# Fitting a nanobody to an ester cyclase

How does a binder cover a surface where acidic side chains lie beside greasy ones? Hydrophobic groups benefit from burial, but charged groups and exposed backbone need partners to replace the water they lose. This site on an ester cyclase, formed mostly by strands and helix, poses both problems. The structures and outcomes here are computed, not measured, so read every effect on binding as a prediction.

Target sequence: MPTLQDIYLSYLDCLNRQAFDELGTFVADNVEHNGRPFGLSGYRDMLENDFADIPDLRFEAEILVIVATRVAARLSFDCMPKSTFMSLPVNCRRVQFCEHVFYEFEHMKIRRVWSVIDKPAIERQLG

Starting nanobody: EVQLVESGGGLVQPGGSLTLSCAASGFTVRFNVMAWYRQAPGKKRELVAGIKLQGRKKYMDSVKGRFTISRDNAKNSVYLQMNSLRAEDTAVYYCARITTVRFDDLSKVDSWGQGTLVTVSS

A model of the two together, with the target as the first chain:
Amino acid sequence: MPTLQDIYLSYLDCLNRQAFDELGTFVADNVEHNGRPFGLSGYRDMLENDFADIPDLRFEAEILVIVATRVAARLSFDCMPKSTFMSLPVNCRRVQFCEHVFYEFEHMKIRRVWSVIDKPAIERQLG
Amino acid sequence: EVQLVESGGGLVQPGGSLTLSCAASGFTVRFNVMAWYRQAPGKKRELVAGIKLQGRKKYMDSVKGRFTISRDNAKNSVYLQMNSLRAEDTAVYYCARITTVRFDDLSKVDSWGQGTLVTVSS
């Protein structure tokens, strides 16, 4: 039987393969993101836009904590956004930053996501 | 209590092979970024190989193609297979748990093993 860790790591693999038709395996139809009711289609659109803006985007977990139906992760990124990212003019410069994210799972699918990206780290690199 | 215990070091001729083992206790290797570092006499401790939570691996350039890092979650252990050994590989090898994928930042290593000596000598 797959553990919640197995499912979460498979979810990250799904993102890194850009296999968005498979996203519904991992994400609930009524998913919320930072308090907003994105739904599966909105969640997929967000991710598709992220990869369009950052073609070399890769989700790499550094720290993972799993308790019951909750996952907390520190995700690390090393990538080159094509133009603007988080209202910053990155313009193909390589930047490194982290995201801290909490997930609530229901029926072994992501139901809620709370995410914060370290924008100040990107700002410092752009100078 | 977190512990990392290395074994498998020894004396080997150039071109030979060794397998290093790191048995972990007090935590689960599957949930952690793990690495092997080495320190030759008079030198700084340097990354040899690392393995990330999703299974991706990083190697220092001089060992690429010769060394393989792996883990066995059932035995809660990390391994370093060292092939085609050279005199420059002589060092004490340390198993480590690190809290970043930037393996060069040794300040983020939160647990070190005691080390196992590898000597490559003709």

Residues are numbered sequentially along each chain, not by an antibody scheme. Each variant is made from and compared with the parent, the best design so far.

## Hydrogen bonds along the target strand

Q: In the binder's CDR3 loop, T100 hydrogen-bonds to target E62. What does T100→K do beside this acidic residue?

A: It is predicted to diminish binding sharply, and the parent stays. The variant has no reliable modeled pose, so its contacts are unknown. Lysine offers a complementary charge, but it may be too long for the space threonine occupies.

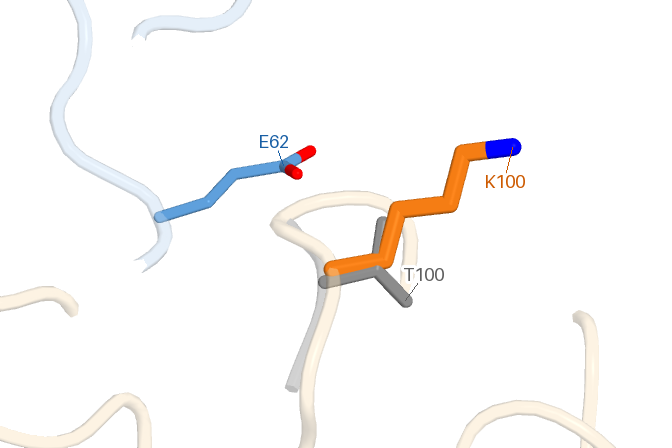
T100→K beside target E62, with the old side chain in gray, the new one in orange and target residues in blue. Here and below, any dashes link polar atoms that lie close in one sampled model; the description keeps to bonds found in a majority of the models.

Q: Binder Q54, in CDR2, rests against target L12 and E60 and hydrogen-bonds to the backbone of F59 and A61. How does Q54→R fare?

A: It scores far below the parent and is dropped. No convincing bound arrangement emerges. Glutamine's amide both donates and accepts hydrogen bonds, whereas arginine's longer side chain only donates, which probably suits this backbone poorly.

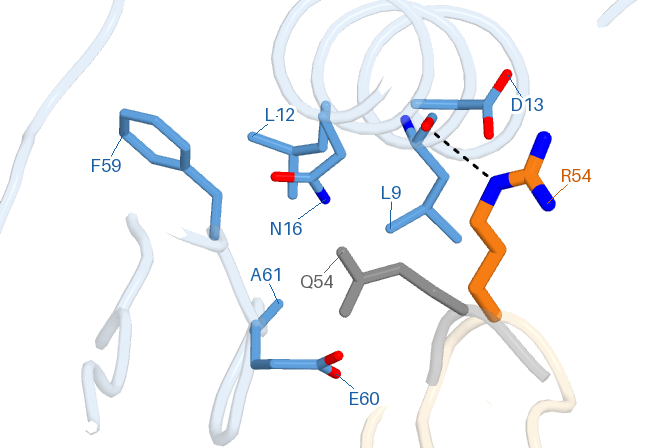
Q54→R among target residues including L12, F59, E60 and A61.

## Hydrophobic contacts and the periphery

Q: Binder F31, in CDR1, lies against Q5 in a target helix. What follows from F31→L?

A: The mutation is expected to help, and this variant becomes the parent. L31 touches both Q5 and target L64, although binder R30 loses its backbone hydrogen bond to Q5. Leucine may fit between helix and strand more comfortably than a flat ring.

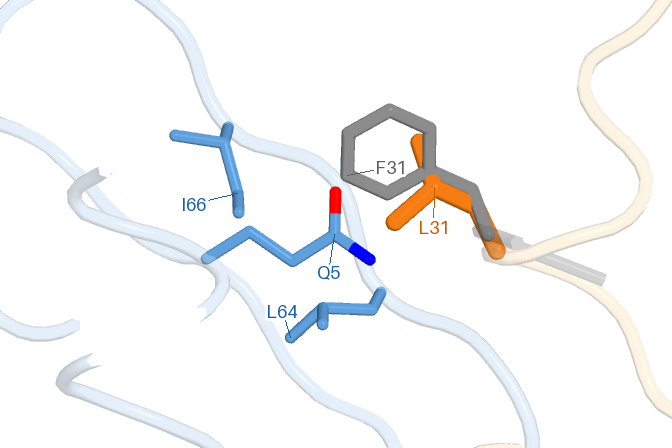
F31→L with target Q5, L64 and I66.

Q: Binder K108, in CDR3, makes no lasting contact with the target. Does K108→R matter?

A: It is predicted to destabilize the complex severely, so lysine stays. The variant cannot be placed on the target with confidence, and the contacts do not explain why.

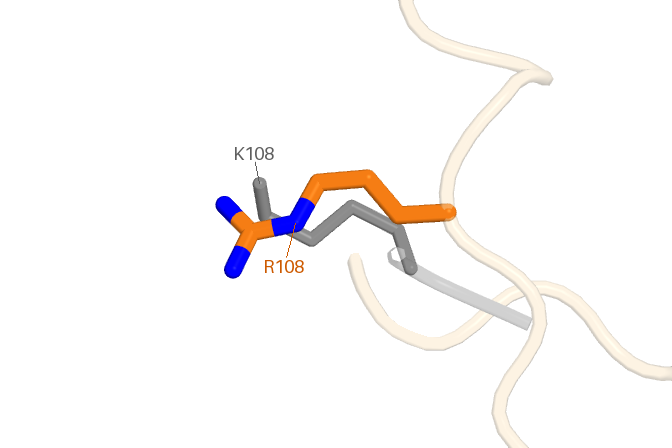
K108→R laid onto the parent's pose, with no target residue close enough to draw.

Q: Binder L31 now touches target Q5 and L64. What happens with the smaller side chain of L31→V?

A: The variant scores below the parent, which keeps leucine. Valine reaches the same target residues, so any explanation is tentative, but its shorter side chain may meet them less snugly.

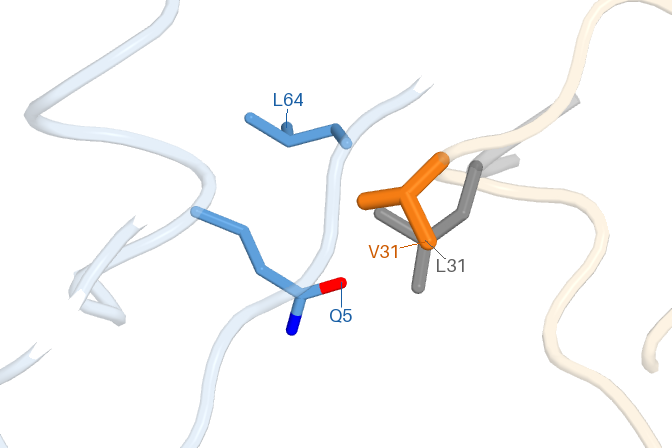
L31→V with target Q5 and L64.

Q: Binder L53, in CDR2, sits on target A61, E62 and L64. What comes of swapping it for its isomer, L53→I?

A: This is predicted to boost binding greatly, and I53 joins L31 in the new parent. Isoleucine keeps those contacts and adds target I63, while binder R30 loses its packing on target Q5 and its salt bridge to D6. Branching closer to the backbone plausibly matches the strand's contour better.

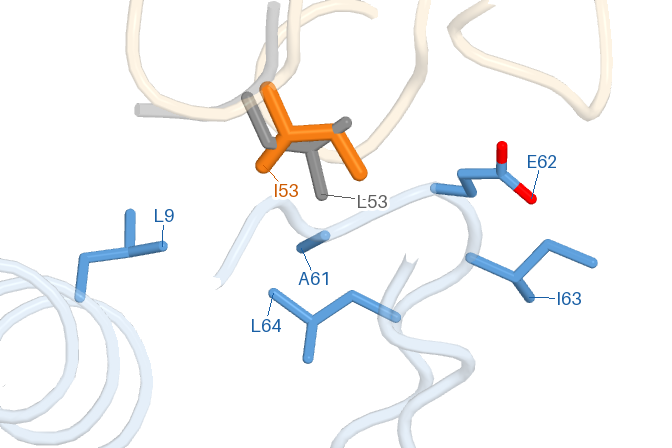
L53→I with target L9, A61, E62, I63 and L64.

## Around the target's glutamates

Q: Binder V101, in CDR3, leans on target E60 and E62, and its backbone hydrogen-bonds to E62. What is the effect of V101→A?

A: Trimming the side chain is expected to hurt, so valine is retained. The backbone bond survives and binder R30 regains its salt bridge, but the packing on both glutamates disappears. Valine probably contributes by covering their carbon-bearing portions, since even charged residues offer some nonpolar surface.

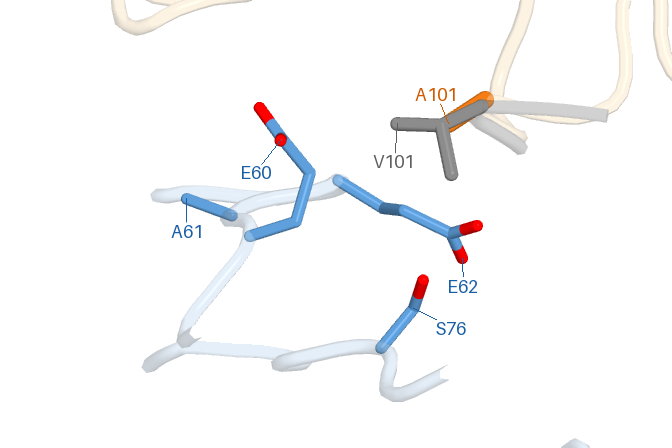
V101→A with target E60, A61, E62 and S76.

Q: Binder V33, in CDR1, also touches target E62. What does the extra carbon of V33→I bring?

A: Predicted binding is essentially unchanged, and the parent stands. I33 still meets E62. Elsewhere the R30 salt bridge returns, while binder K52 and I53 lose their packing on target E60 and I63, respectively. These shifts may offset one another.

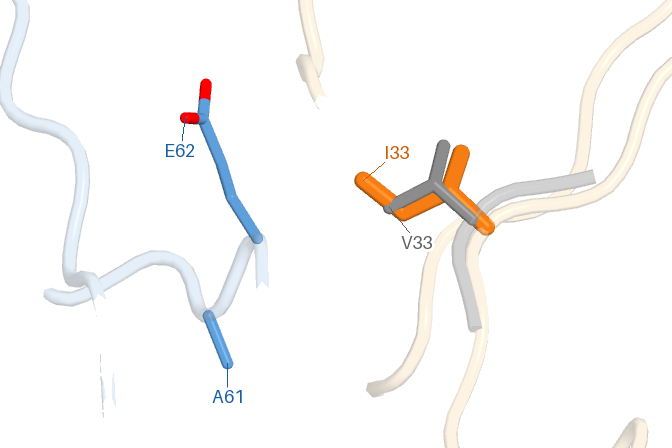
V33→I with target A61 and E62.

Q: Binder R102, in CDR3, lies along target Q96 and hydrogen-bonds to it. How does R102→S compare?

A: It scores below the parent and is set aside. Serine makes no persistent target contact, though the R30 salt bridge reappears. Lost reach is a possible cause, but a single substitution cannot establish that.

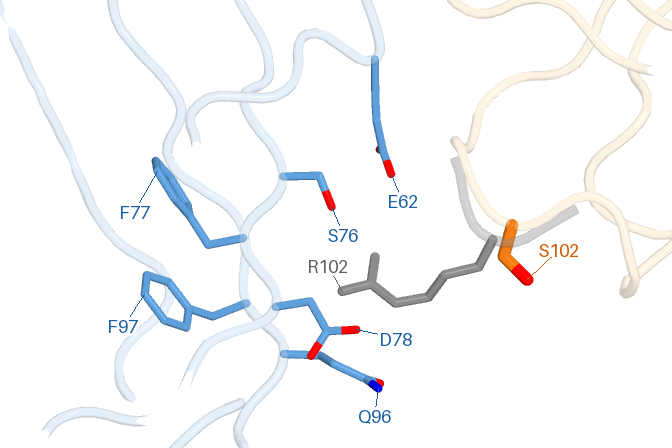
R102→S near target residues including D78, Q96 and F97.

Q: Binder T100 still hydrogen-bonds to target E62. What if T100→L makes this position hydrophobic?

A: The mutation is expected to hurt badly and is not kept. Leucine contacts target R74 in place of bonding to E62. Binder V33 and R102 also lose their packing on E62 and Q96, although the R30 salt bridge returns. The bulkier side chain likely deprives the carboxylate of a partner and unsettles its neighbors.

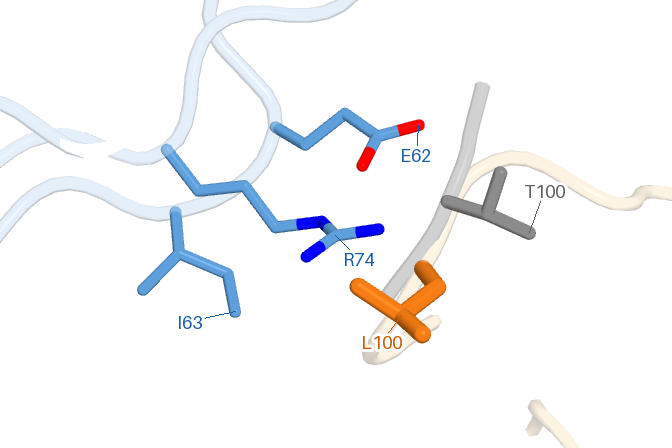
T100→L with target E62, I63 and R74.

Q: Binder K52, in CDR2, rests against target E60. What does a different positive group, K52→R, do here?

A: The variant scores about level with the parent, so lysine remains. Arginine keeps the packing and adds a salt bridge to E60. The cost of pulling water from both charges may cancel their attraction.

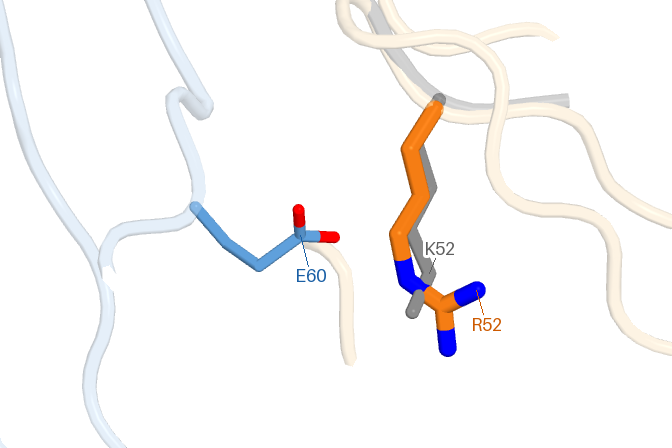
K52→R beside target E60.

Q: Binder R102 has both packing and a hydrogen bond with target Q96. What results from an amide, R102→N?

A: Little change in binding is predicted, and the parent is retained. Asparagine, like serine, has no sustained target contact. Losing Q96 therefore cannot by itself explain the serine result.

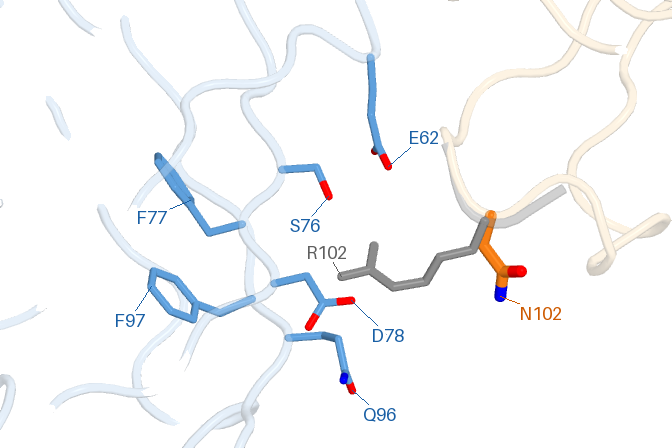
R102→N near target residues including D78, Q96 and F97.

Q: And if R102→L replaces that same binder arginine, the partner of target Q96, with a nonpolar residue?

A: This is predicted to diminish binding, so arginine stays. Leucine finds no stable partner, while binder R30 recovers contacts with target Q5 and D6. A greasy side chain may be ill suited to these polar surroundings, but the contacts do not reveal why asparagine is tolerated and serine is not.

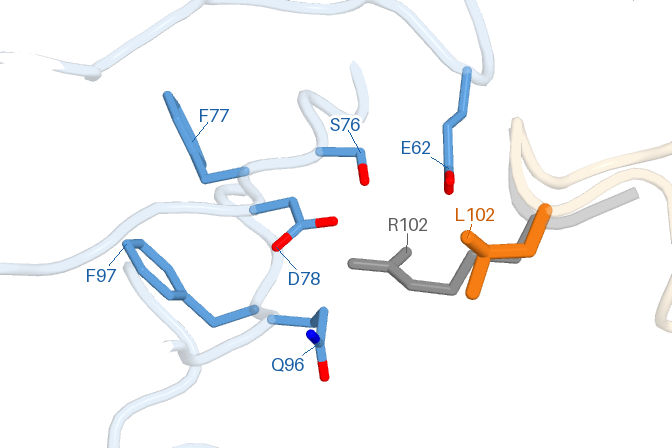
R102→L near target residues including D78, Q96 and F97.

## Hydroxyl and amide contacts with the strand

Q: Binder T100 offers its hydroxyl to target E62. How does the small side chain of T100→A fare?

A: It is predicted to destabilize the complex, and threonine is kept. Alanine only grazes E62. Binder V33, K52 and R102 lose packing, while L31 and V101 gain some and K52 forms a salt bridge to target E60. The penalty is milder than with lysine or leucine, suggesting that both the hydrogen bond and compact size matter.

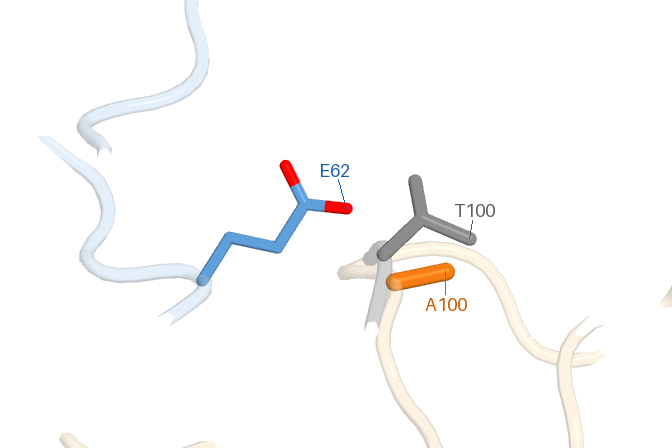
T100→A beside target E62.

Q: Binder Q54 touches target L12 and E60 and bonds to the backbone of F59 and A61. What happens with a polar ring, Q54→H?

A: The variant scores far below the parent and is discarded. As with arginine, modeling yields no trustworthy pose. Histidine can donate and accept hydrogen bonds, but its ring probably cannot reproduce the reach and geometry of glutamine's amide.

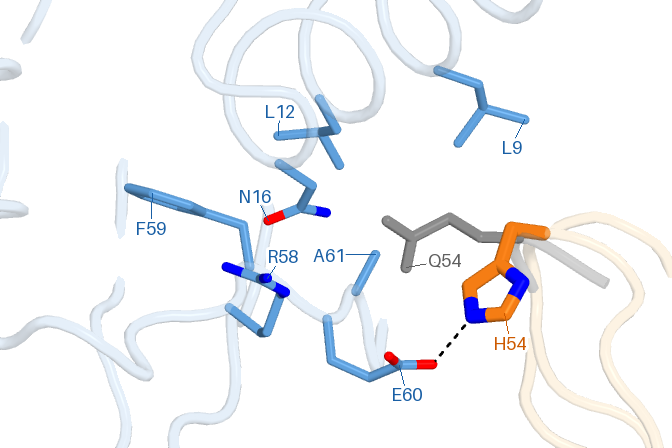
Q54→H among target residues including L12, F59, E60 and A61.

## The interface as a whole

The highest-ranked design carries F31→L/L53→I. It scores far above the starting nanobody, and its interface is predicted with moderate confidence.

Final sequence: EVQLVESGGGLVQPGGSLTLSCAASGFTVRLNVMAWYRQAPGKKRELVAGIKIQGRKKYMDSVKGRFTISRDNAKNSVYLQMNSLRAEDTAVYYCARITTVRFDDLSKVDSWGQGTLVTVSS

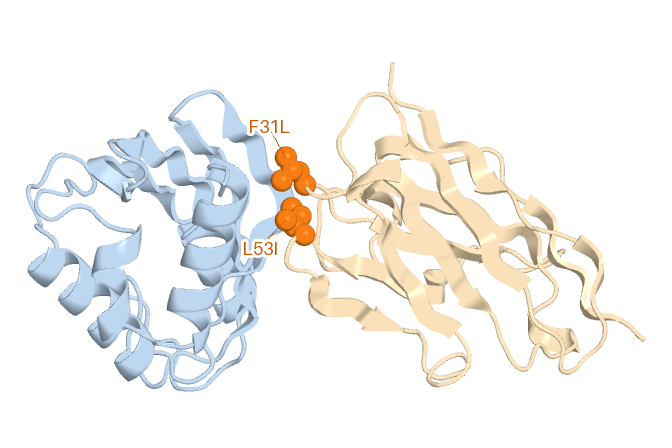
The final complex, with the target in pale blue, the binder in pale orange and the side chains of F31→L/L53→I as orange spheres.

The predictions favor a binder that closely fits the target's F59 to L64 stretch. Its polar anchors appear to be glutamine at binder position 54, bonded to the target backbone, and threonine at 100, bonded to target E62. Around them, the preferred hydrophobic side chains are isoleucine at 53 along the strand, valine at 101 over the glutamates, and leucine at 31 against target Q5.

There is some latitude elsewhere in the binder: valine or isoleucine at 33, lysine or arginine at 52, and arginine or asparagine at 102 score alike. The predictions argue against long or nonpolar side chains at 100, arginine or histidine at 54, smaller residues at 31 and 101, and serine or leucine at 102. They also favor keeping lysine over arginine at 108, even though it has no steady partner on the target.